# Side-chain replacements in a minibinder against an IS30 family transposase

The target was an IS30 family transposase from Malacoplasma iowae, and the sequence used may represent a single domain. The site was a mostly helical surface where methionine, isoleucine and tyrosine side chains lay among positively charged arginines and lysines.

Target sequence: MSYVFYVEVQKLTDLFIQKFNPKSHGVEATIFWIKENYPLVKVPSARQVFRWINSKIWKIQRRDCLRRKYVKGKRRKIGIFSKIDGKYCIPYSLRPEKINKRKEFGHWEADLIVSKRQSGYYHLLTLVERKTRLAIIRKIKGKNARSMMAKMYTIIRDEKLPIKSITVDNGLEFQMMGITAKQFNFKVYYCQPYSSFQRGSNENINGIVRRWYKKGTDFSLVSEDKIKTLEWKVNNIPRKMFGYKTAYQMYQENI

Starting minibinder, 85 residues: SREEQFRKLAEIAEEREDYFLEAIVRFFSDVLKEGRKEPIAAVLKKFFGKYLSEEEKKNLKKMSKEELLRIIVRVILAFFKEYEQ

The predicted pose of the binder on its target:
């Protein structure tokens, strides 16, 4: 019953998440868009969609629902989007499908693995190339935009990374990424706050790092040498998806 | 010249390993070379607003490139001074 329900709804769910946007396409507008562009997809009334959200059967949560006047607990934009850089800071919903499918080299994801303590302490910045899964792992002091921009600047400059884009979440620590994107001529895709999908796979970088550093680790106590060793270990895991080649081997084939 | 001051600021930031300052100085330099003022005004207002008067914030978009460069140098020197510990 519930499995069949999820299967029947899955295409609707994917389309809804693709188009749903706090500023332009709330529940009703998204349903209209789906009806116009995918007429074979079965689309319920807006009332039924709200019932699914309210009953928590559906992955889209109430805070993800857009009404023109209601956005609960959320600020809109990260970075210097409107004036510098609509060219450089692009909503995730506009990210090309070839990037989504991990088929093109040069597209990275950035994220933080947070320490037990928050402000003023060290966290791990992870930067992962989407096609090859190559990871760059660095300690970063604090969780703020200035520290993030400084760290990103040095990583990209010193590693001479082949970057076409970086995808980030909408955290405040990433709000200056548009500056870096212009400096190094790449695009920043930012995830919408409503992307509550399971990202869970054994291959996501957070889960892999937690094999060595459990939740609650204070990364201020972990030396730079140990972080370098962690990075090496992550990049040298044989991956079944690559015929047991490593992320490092896959990366070398693409540079 | 102001461009030489600006280059020296980038060199000082690099020598001190202040990578935030190095990145931001190079950003301002590049945008000024492109002849664009709007990105400079946006960055100054959003991230360096505590070093600007309300009148400056209001008038950033109307300022000449020479006036903006003077403000950038002043803001960067104030930033250095505040973090000179």
């Amino acid at each position: 019953m519930s499995y069949v329900f999820y299967v029947e709804v899955q295409k609707l769910t994917d389309l809804f998440i693709q188009k749903f946007n706090p500023k332009s396409h709330g529940v009703e507008a998204t349903i209209f868009w789906i009806k116009e562009n995918y007429p074979l997809v079965k689309v319920p009334s807006a009332r039924q969609v709200f019932r699914w959200i309210n009953s928590k059967i559906w992955k889209i949560q109430r805070r993800d629902c857009l009404r023109r006047k209601y956005v609960k607990g959320k600020r809109r934009k990260i970075g210097i989007f409107s004036k510098i850089d609509g060219k450089y800071c692009i909503p995730y919903s506009l990210r090309p499908e070839k990037i989504n499918k991990r088929k093109e080299f040069g597209h990275w994801e950035a994220d933080l693995i947070v320490s037990k303590r928050q402000s003023g302490y060290y966290h791990l910045l992870t930067l992962v190339e989407r096609k090859t899964r190559l990871a760059i792992i660095r300690k970063i002091k604090g969780k703020n935009a200035r520290s993030m921009m400084a760290k990103m600047y040095t990583i990209i400059r010193d590693e001479k990374l082949p970057i076409k884009s970086i995808t980030v979440d909408n955290g405040l620590e990433f709000q200056m990424m548009g500056i870096t994107a212009k400096q190094f001529n790449f695009k920043v895709y930012y995830c919408q706050p409503y992307s509550s999908f399971q990202r869970g796979s054994n291959e996501n970088i957070n889960g892999i790092v937690r094999r060595w550093y459990k939740k609650g680790t204070d990364f201020s106590l972990v030396s730079e040498d140990k972080i370098k060793t962690l990075e090496w270990k992550v990049n040298n895991i044989p991956r079944k998806m690559f015929g047991y080649k490593t992320a490092y081997q896959m990366y070398q084939e693409n540079i | 010249s102001r461009e030489e001051q600006f280059r020296k600021l980038a060199e000082i930031a690099e020598e001190r390993e202040d990578y935030f300052l190095e990145a931001i100085v190079r950003f301002f330099s590049d945008v000024l070379k492109e002849g664009r003022k709007e990105p400079i005004a946006a960055v100054l207002k959003k991230f360096f607003g505590k070093y600007l008067s309300e009148e400056e914030k209001k008038n950033l978009k109307k300022m000449s490139k020479e006036e903006l460069l003077r403000i950038i140098v002043r803001v960067i020197l104030a930033f250095f001074k505040e973090y000179e510990q």

All structures and outcomes here were computed from models of the binding interface, and none was measured.

In the starting design, binder helix 2 supplied most of the interface. Its Y19, F20, A23 and I24 lay against the target stretch from R146 to R157, while its F27 met target I179, K182 and Q183. Binder helix 3 reached target I80, I84 and the area around M176, and helix 5 touched target R146. Each mutant was made from, and compared with, the best design so far, called the baseline.

## Helix 3 and target I80, I84 and M176

F47W, in binder helix 3, made no appreciable difference in silico. Phenylalanine had rested against target I80, Q175 and M176. Tryptophan kept Q175 and M176 but exchanged I80 for A145, so the larger ring seemed to move the contact without improving it. The baseline kept F47.

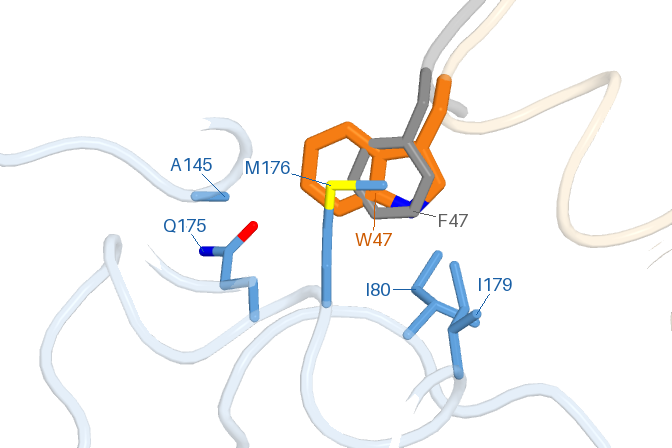
F47W with target I80, A145, Q175, M176 and I179, showing the old side chain in gray, the new one in orange and target residues in blue. Dashes in these pictures mark polar contacts in a single prediction; the text follows the consensus of the predictions, so the two can differ.

A42E, also in helix 3, was predicted to be tolerated, with no clear gain. Alanine had only grazed target I80, whereas glutamate lay against target I84 and the binder shifted its position. The longer side chain reached the target, but an isoleucine offered its charge no partner. The replacement was not kept.

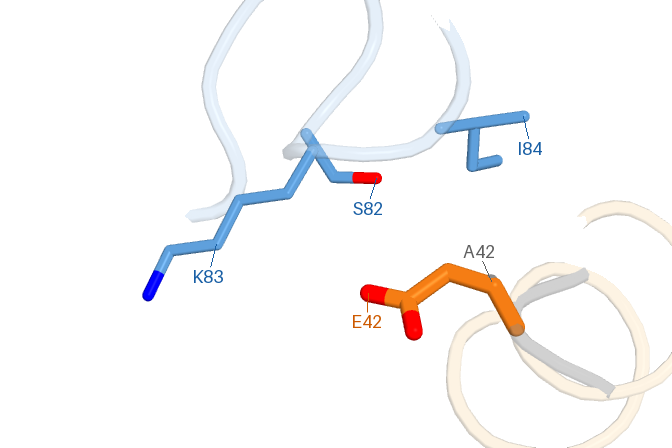
A42E near target S82, K83 and I84, with the old binder laid onto the new pose.

## The middle of helix 2 and target M149 and I179

I24W was predicted to diminish binding severely. Binder I24 had sat against target M149, and with tryptophan there the binder could no longer be placed reliably on the target. A bulky, rigid indole probably did not fit the space available to isoleucine. I24 stayed.

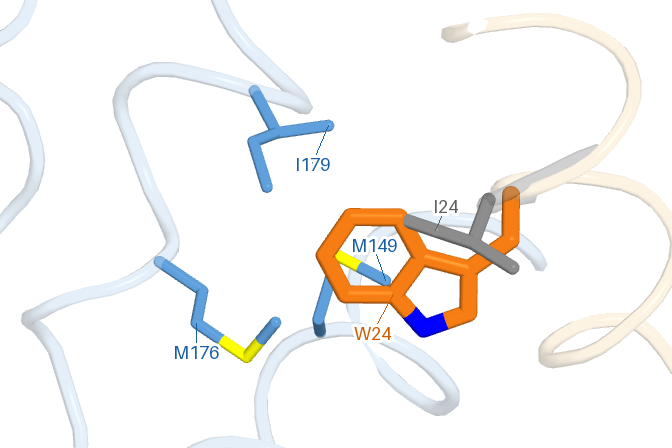
I24W laid onto the earlier design's pose, with target M149, M176 and I179.

A23I came out level with the baseline by the score. Alanine had touched target Y153 and made a backbone hydrogen bond to target Q183. Isoleucine kept Y153 and reached M149, but lost that bond. Nearby, binder Y19 gained contact with target Y153, while binder F20 lost target M176 and binder E22 lost both its packing against Y153 and its salt bridge to R157. Gains and losses apparently cancelled, and the baseline was unchanged.

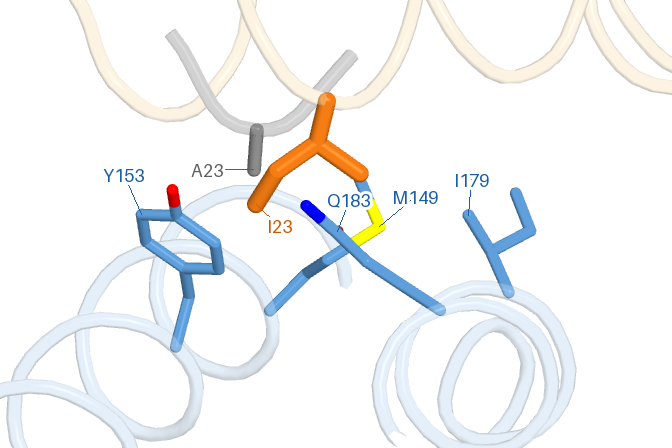
A23I among target M149, Y153, I179 and Q183.

F27L underperformed badly in silico. The phenylalanine ring had covered target I179, K182 and Q183, and the leucine mutant had no dependable modelled complex. Leucine is hydrophobic too, which suggested that the size or flat shape of the ring mattered. The mutant was dropped.

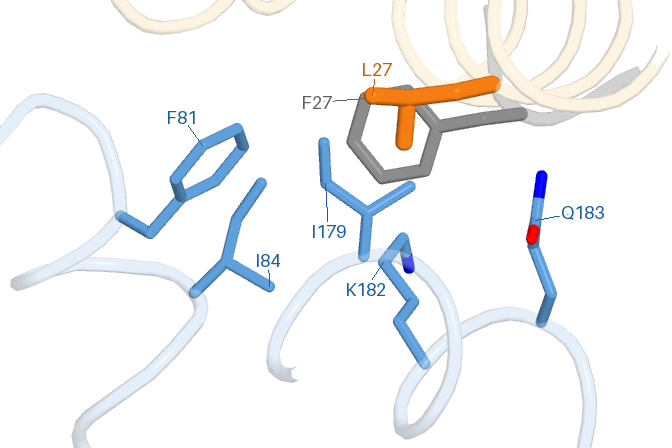
F27L with target F81, I84, I179, K182 and Q183.

F27S was expected to hurt greatly. The binder's placement was again uncertain, so no new contacts could be assigned. A small, polar serine would presumably leave bare the surface of target I179 and the aliphatic stem of K182. The baseline retained F27.

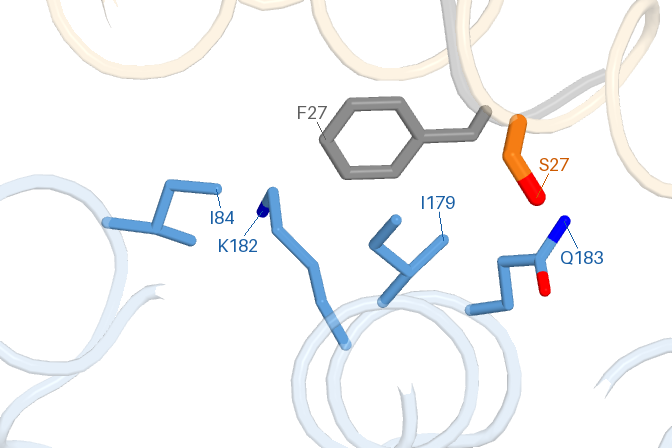
F27S superposed on the earlier design's pose, beside target I84, I179, K182 and Q183.

I24M was predicted to leave binding about the same. Methionine preserved the contact with target M149 and extended to target I179, but binder V43 lost its own contact with I179. Taken with I24W, this suggested that the position had room for a flexible hydrophobic chain but not a broad ring. Isoleucine remained in place.

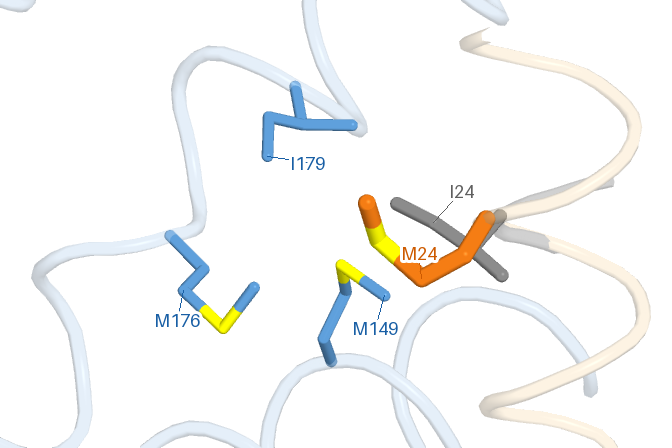
I24M next to target M149, M176 and I179.

## Helices 3 and 2 around target I80 and I84

K46Y, in helix 3, outperformed the baseline in silico. Lysine had made only glancing contact with target I80 and Q175, while tyrosine settled against I80. The ring likely gave that isoleucine a better nonpolar partner, and removing a positive charge near a basic site may also have helped. This mutant became the baseline.

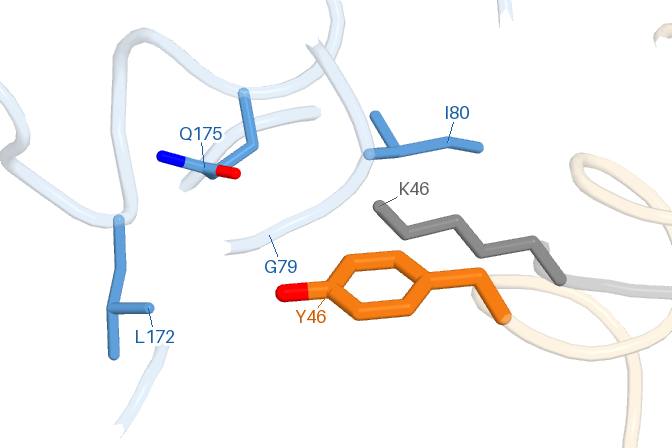
K46Y with target G79, I80, L172 and Q175.

F27M was predicted to be damaging. In the new baseline, binder F27 lay against target I84, I179 and K182, but methionine gave no trustworthy bound arrangement. The penalty was plain, though less severe than those of leucine and serine against the earlier baseline. A flexible hydrophobic chain apparently could not stand in for the ring either, and F27 was retained.

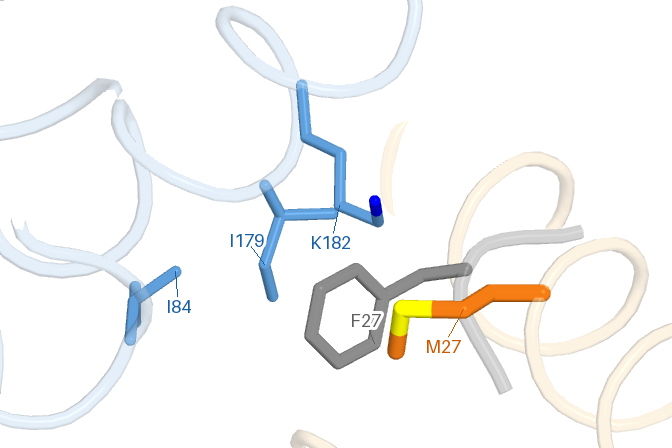
F27M placed on the earlier design's pose, with target I84, I179 and K182.

F47W, now made alongside binder Y46, was inferior by the score. Phenylalanine had contacted target A145, Q175 and M176, and tryptophan kept these and added I80. Elsewhere, binder A42 gained target I84 and binder Y19 lost target R157. The contacts did not clearly explain the decline. A replacement that had been neutral in one background was unfavorable in another, and F47 stayed.

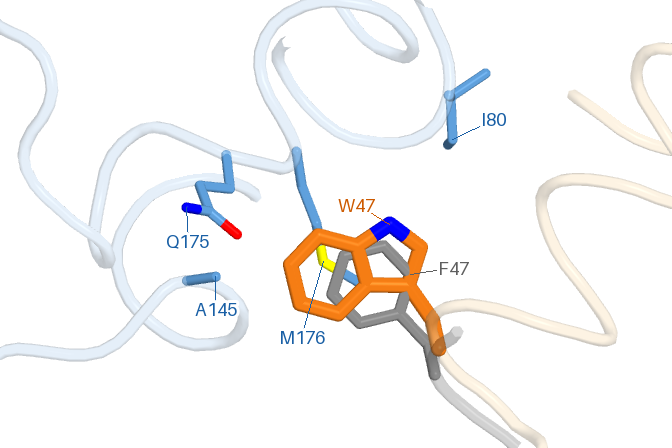
F47W beside target I80, A145, Q175 and M176.

## Helix 5 and target R146

F79D was predicted to boost binding strongly. Binder F79, in helix 5, had leaned on target R146, and aspartate formed a salt bridge with the same residue. An aromatic ring can pair with arginine, but a carboxylate offers both an opposite charge and hydrogen-bond acceptors, which probably suited this spot much better. The baseline became K46Y+F79D.

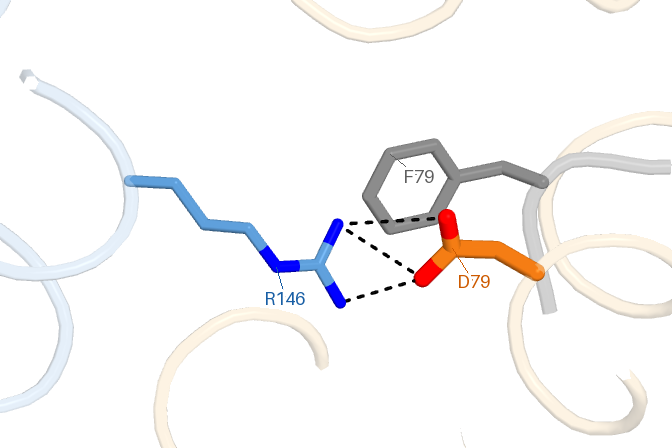
F79D opposite target R146.

## The early turns of helix 2 and target R146 to R157

A23L was superior to the baseline by the score. In this background, alanine had touched target M149 and Y153 and made its backbone hydrogen bond to Q183. Leucine gave up the bond but packed against M149, Y153 and Q183, and binder R26 also came into contact with Q183. Leucine probably filled the space more completely. It also suits a helix better than the β-branched isoleucine, which might explain why A23I had been neutral, although that mutant had a different baseline. A23L was carried forward.

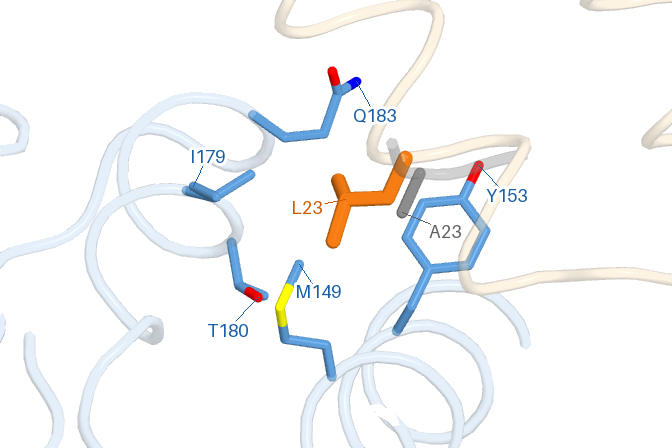
A23L among target M149, Y153, I179, T180 and Q183.

E22L was predicted to be advantageous. Glutamate had lain against target Y153, hydrogen-bonded to it and formed a salt bridge with target R157. Leucine kept only the packing against Y153, and binder R26 lost its contact with target Q183. The contacts alone did not account for the gain. Possibly the polar interactions had barely repaid the cost of drawing glutamate out of water, whereas leucine covered the tyrosine ring without that cost. E22L joined the baseline.

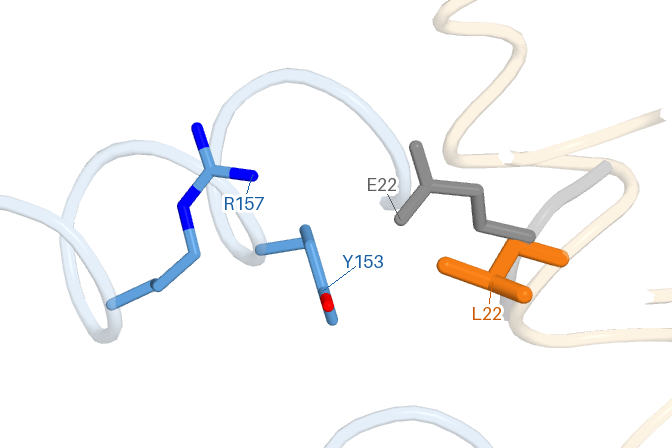
E22L with target Y153 and R157.

F20D was expected to hurt severely. Binder F20 had rested on target R146 and M149, and with aspartate the model found no reliable way to seat the binder. Although an arginine was close by, as at position 79, this ring also covered a methionine. Placing a charge against that nonpolar surface probably cost more than any salt bridge could return. F20 was kept.

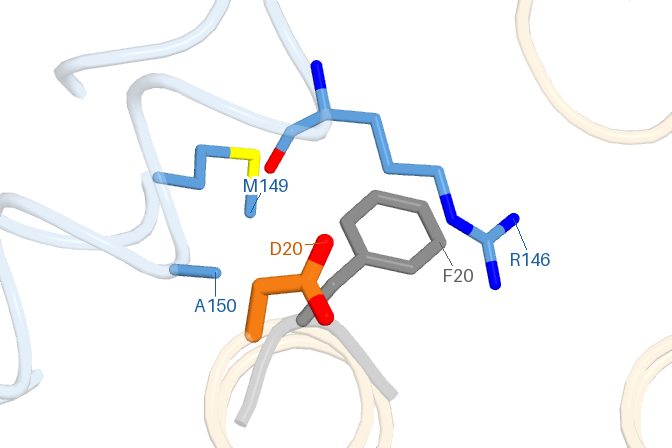
F20D overlaid on the earlier design's pose, near target R146, M149 and A150.

L23N underperformed in silico. Asparagine still touched target M149 and Y153, and it traded leucine's contact with Q183 for packing and a hydrogen bond with T180. Binder E14 gained a salt bridge to target R157 and binder R26 regained target Q183, while binder Y19 lost target A150. The added polar interactions apparently did not make up for putting an amide in a largely hydrophobic spot. The baseline kept L23.

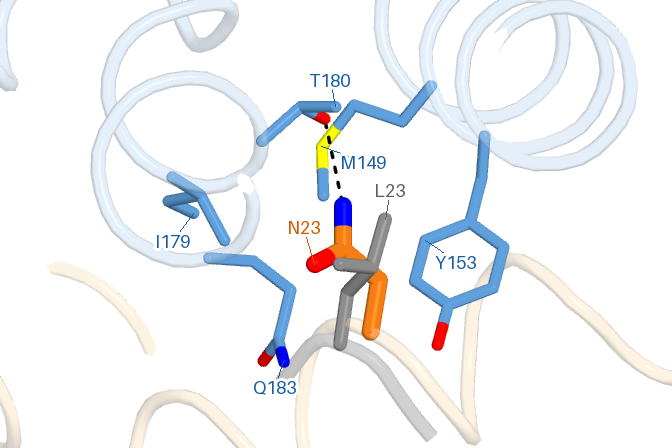
L23N surrounded by target M149, Y153, I179, T180 and Q183.

## The whole interface

The best design was E22L+A23L+K46Y+F79D. It far outperformed the starting design in silico, and its interface was predicted with confidence.

Final sequence: SREEQFRKLAEIAEEREDYFLLLIVRFFSDVLKEGRKEPIAAVLKYFFGKYLSEEEKKNLKKMSKEELLRIIVRVILADFKEYEQ

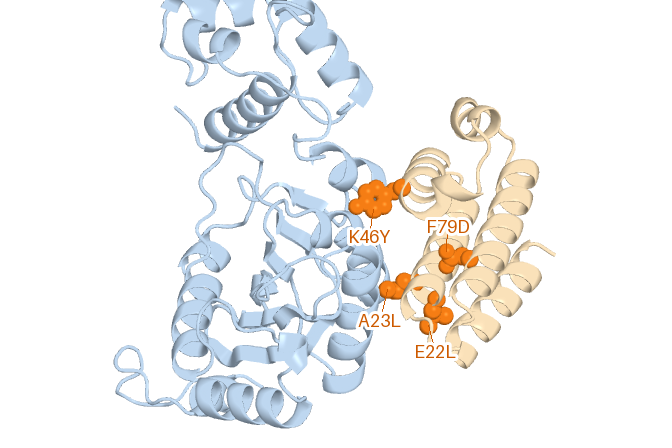
The whole final complex, with the target in pale blue, the binder in pale orange and the side chains that differ from the start as orange spheres.

The predictions favored a hydrophobic face on binder helix 2 as the core of the interface. Phenylalanine was preferred at position 20, against target R146 and M149, and at position 27, against target I84, I179 and K182. Leucine suited position 22, on target Y153, and position 23, among target M149, Y153 and Q183. Position 24 accepted isoleucine or methionine. Binder Y19 lay across target A150, Y153, T154 and R157, although it was never varied.

On helix 3, the models favored phenylalanine at 47 and tyrosine at 46, which had first met target I80 but rested on M176 in the final complex. On helix 5, they strongly favored aspartate at 79, paired with target R146. Other salt bridges joined binder D18, E34 and R36 to target R146, K182 and D85, respectively, but no mutant isolated their worth.

The predictions argued against giving up the ring at binder position 27, against tryptophan at 24 or, with Y46 present, at 47, and against aspartate at 20 or asparagine at 23. Overall, they favored well-fitted nonpolar side chains over the target's methionines, isoleucines and Y153, with a negative charge placed where it could reach R146 without uncovering that hydrophobic surface.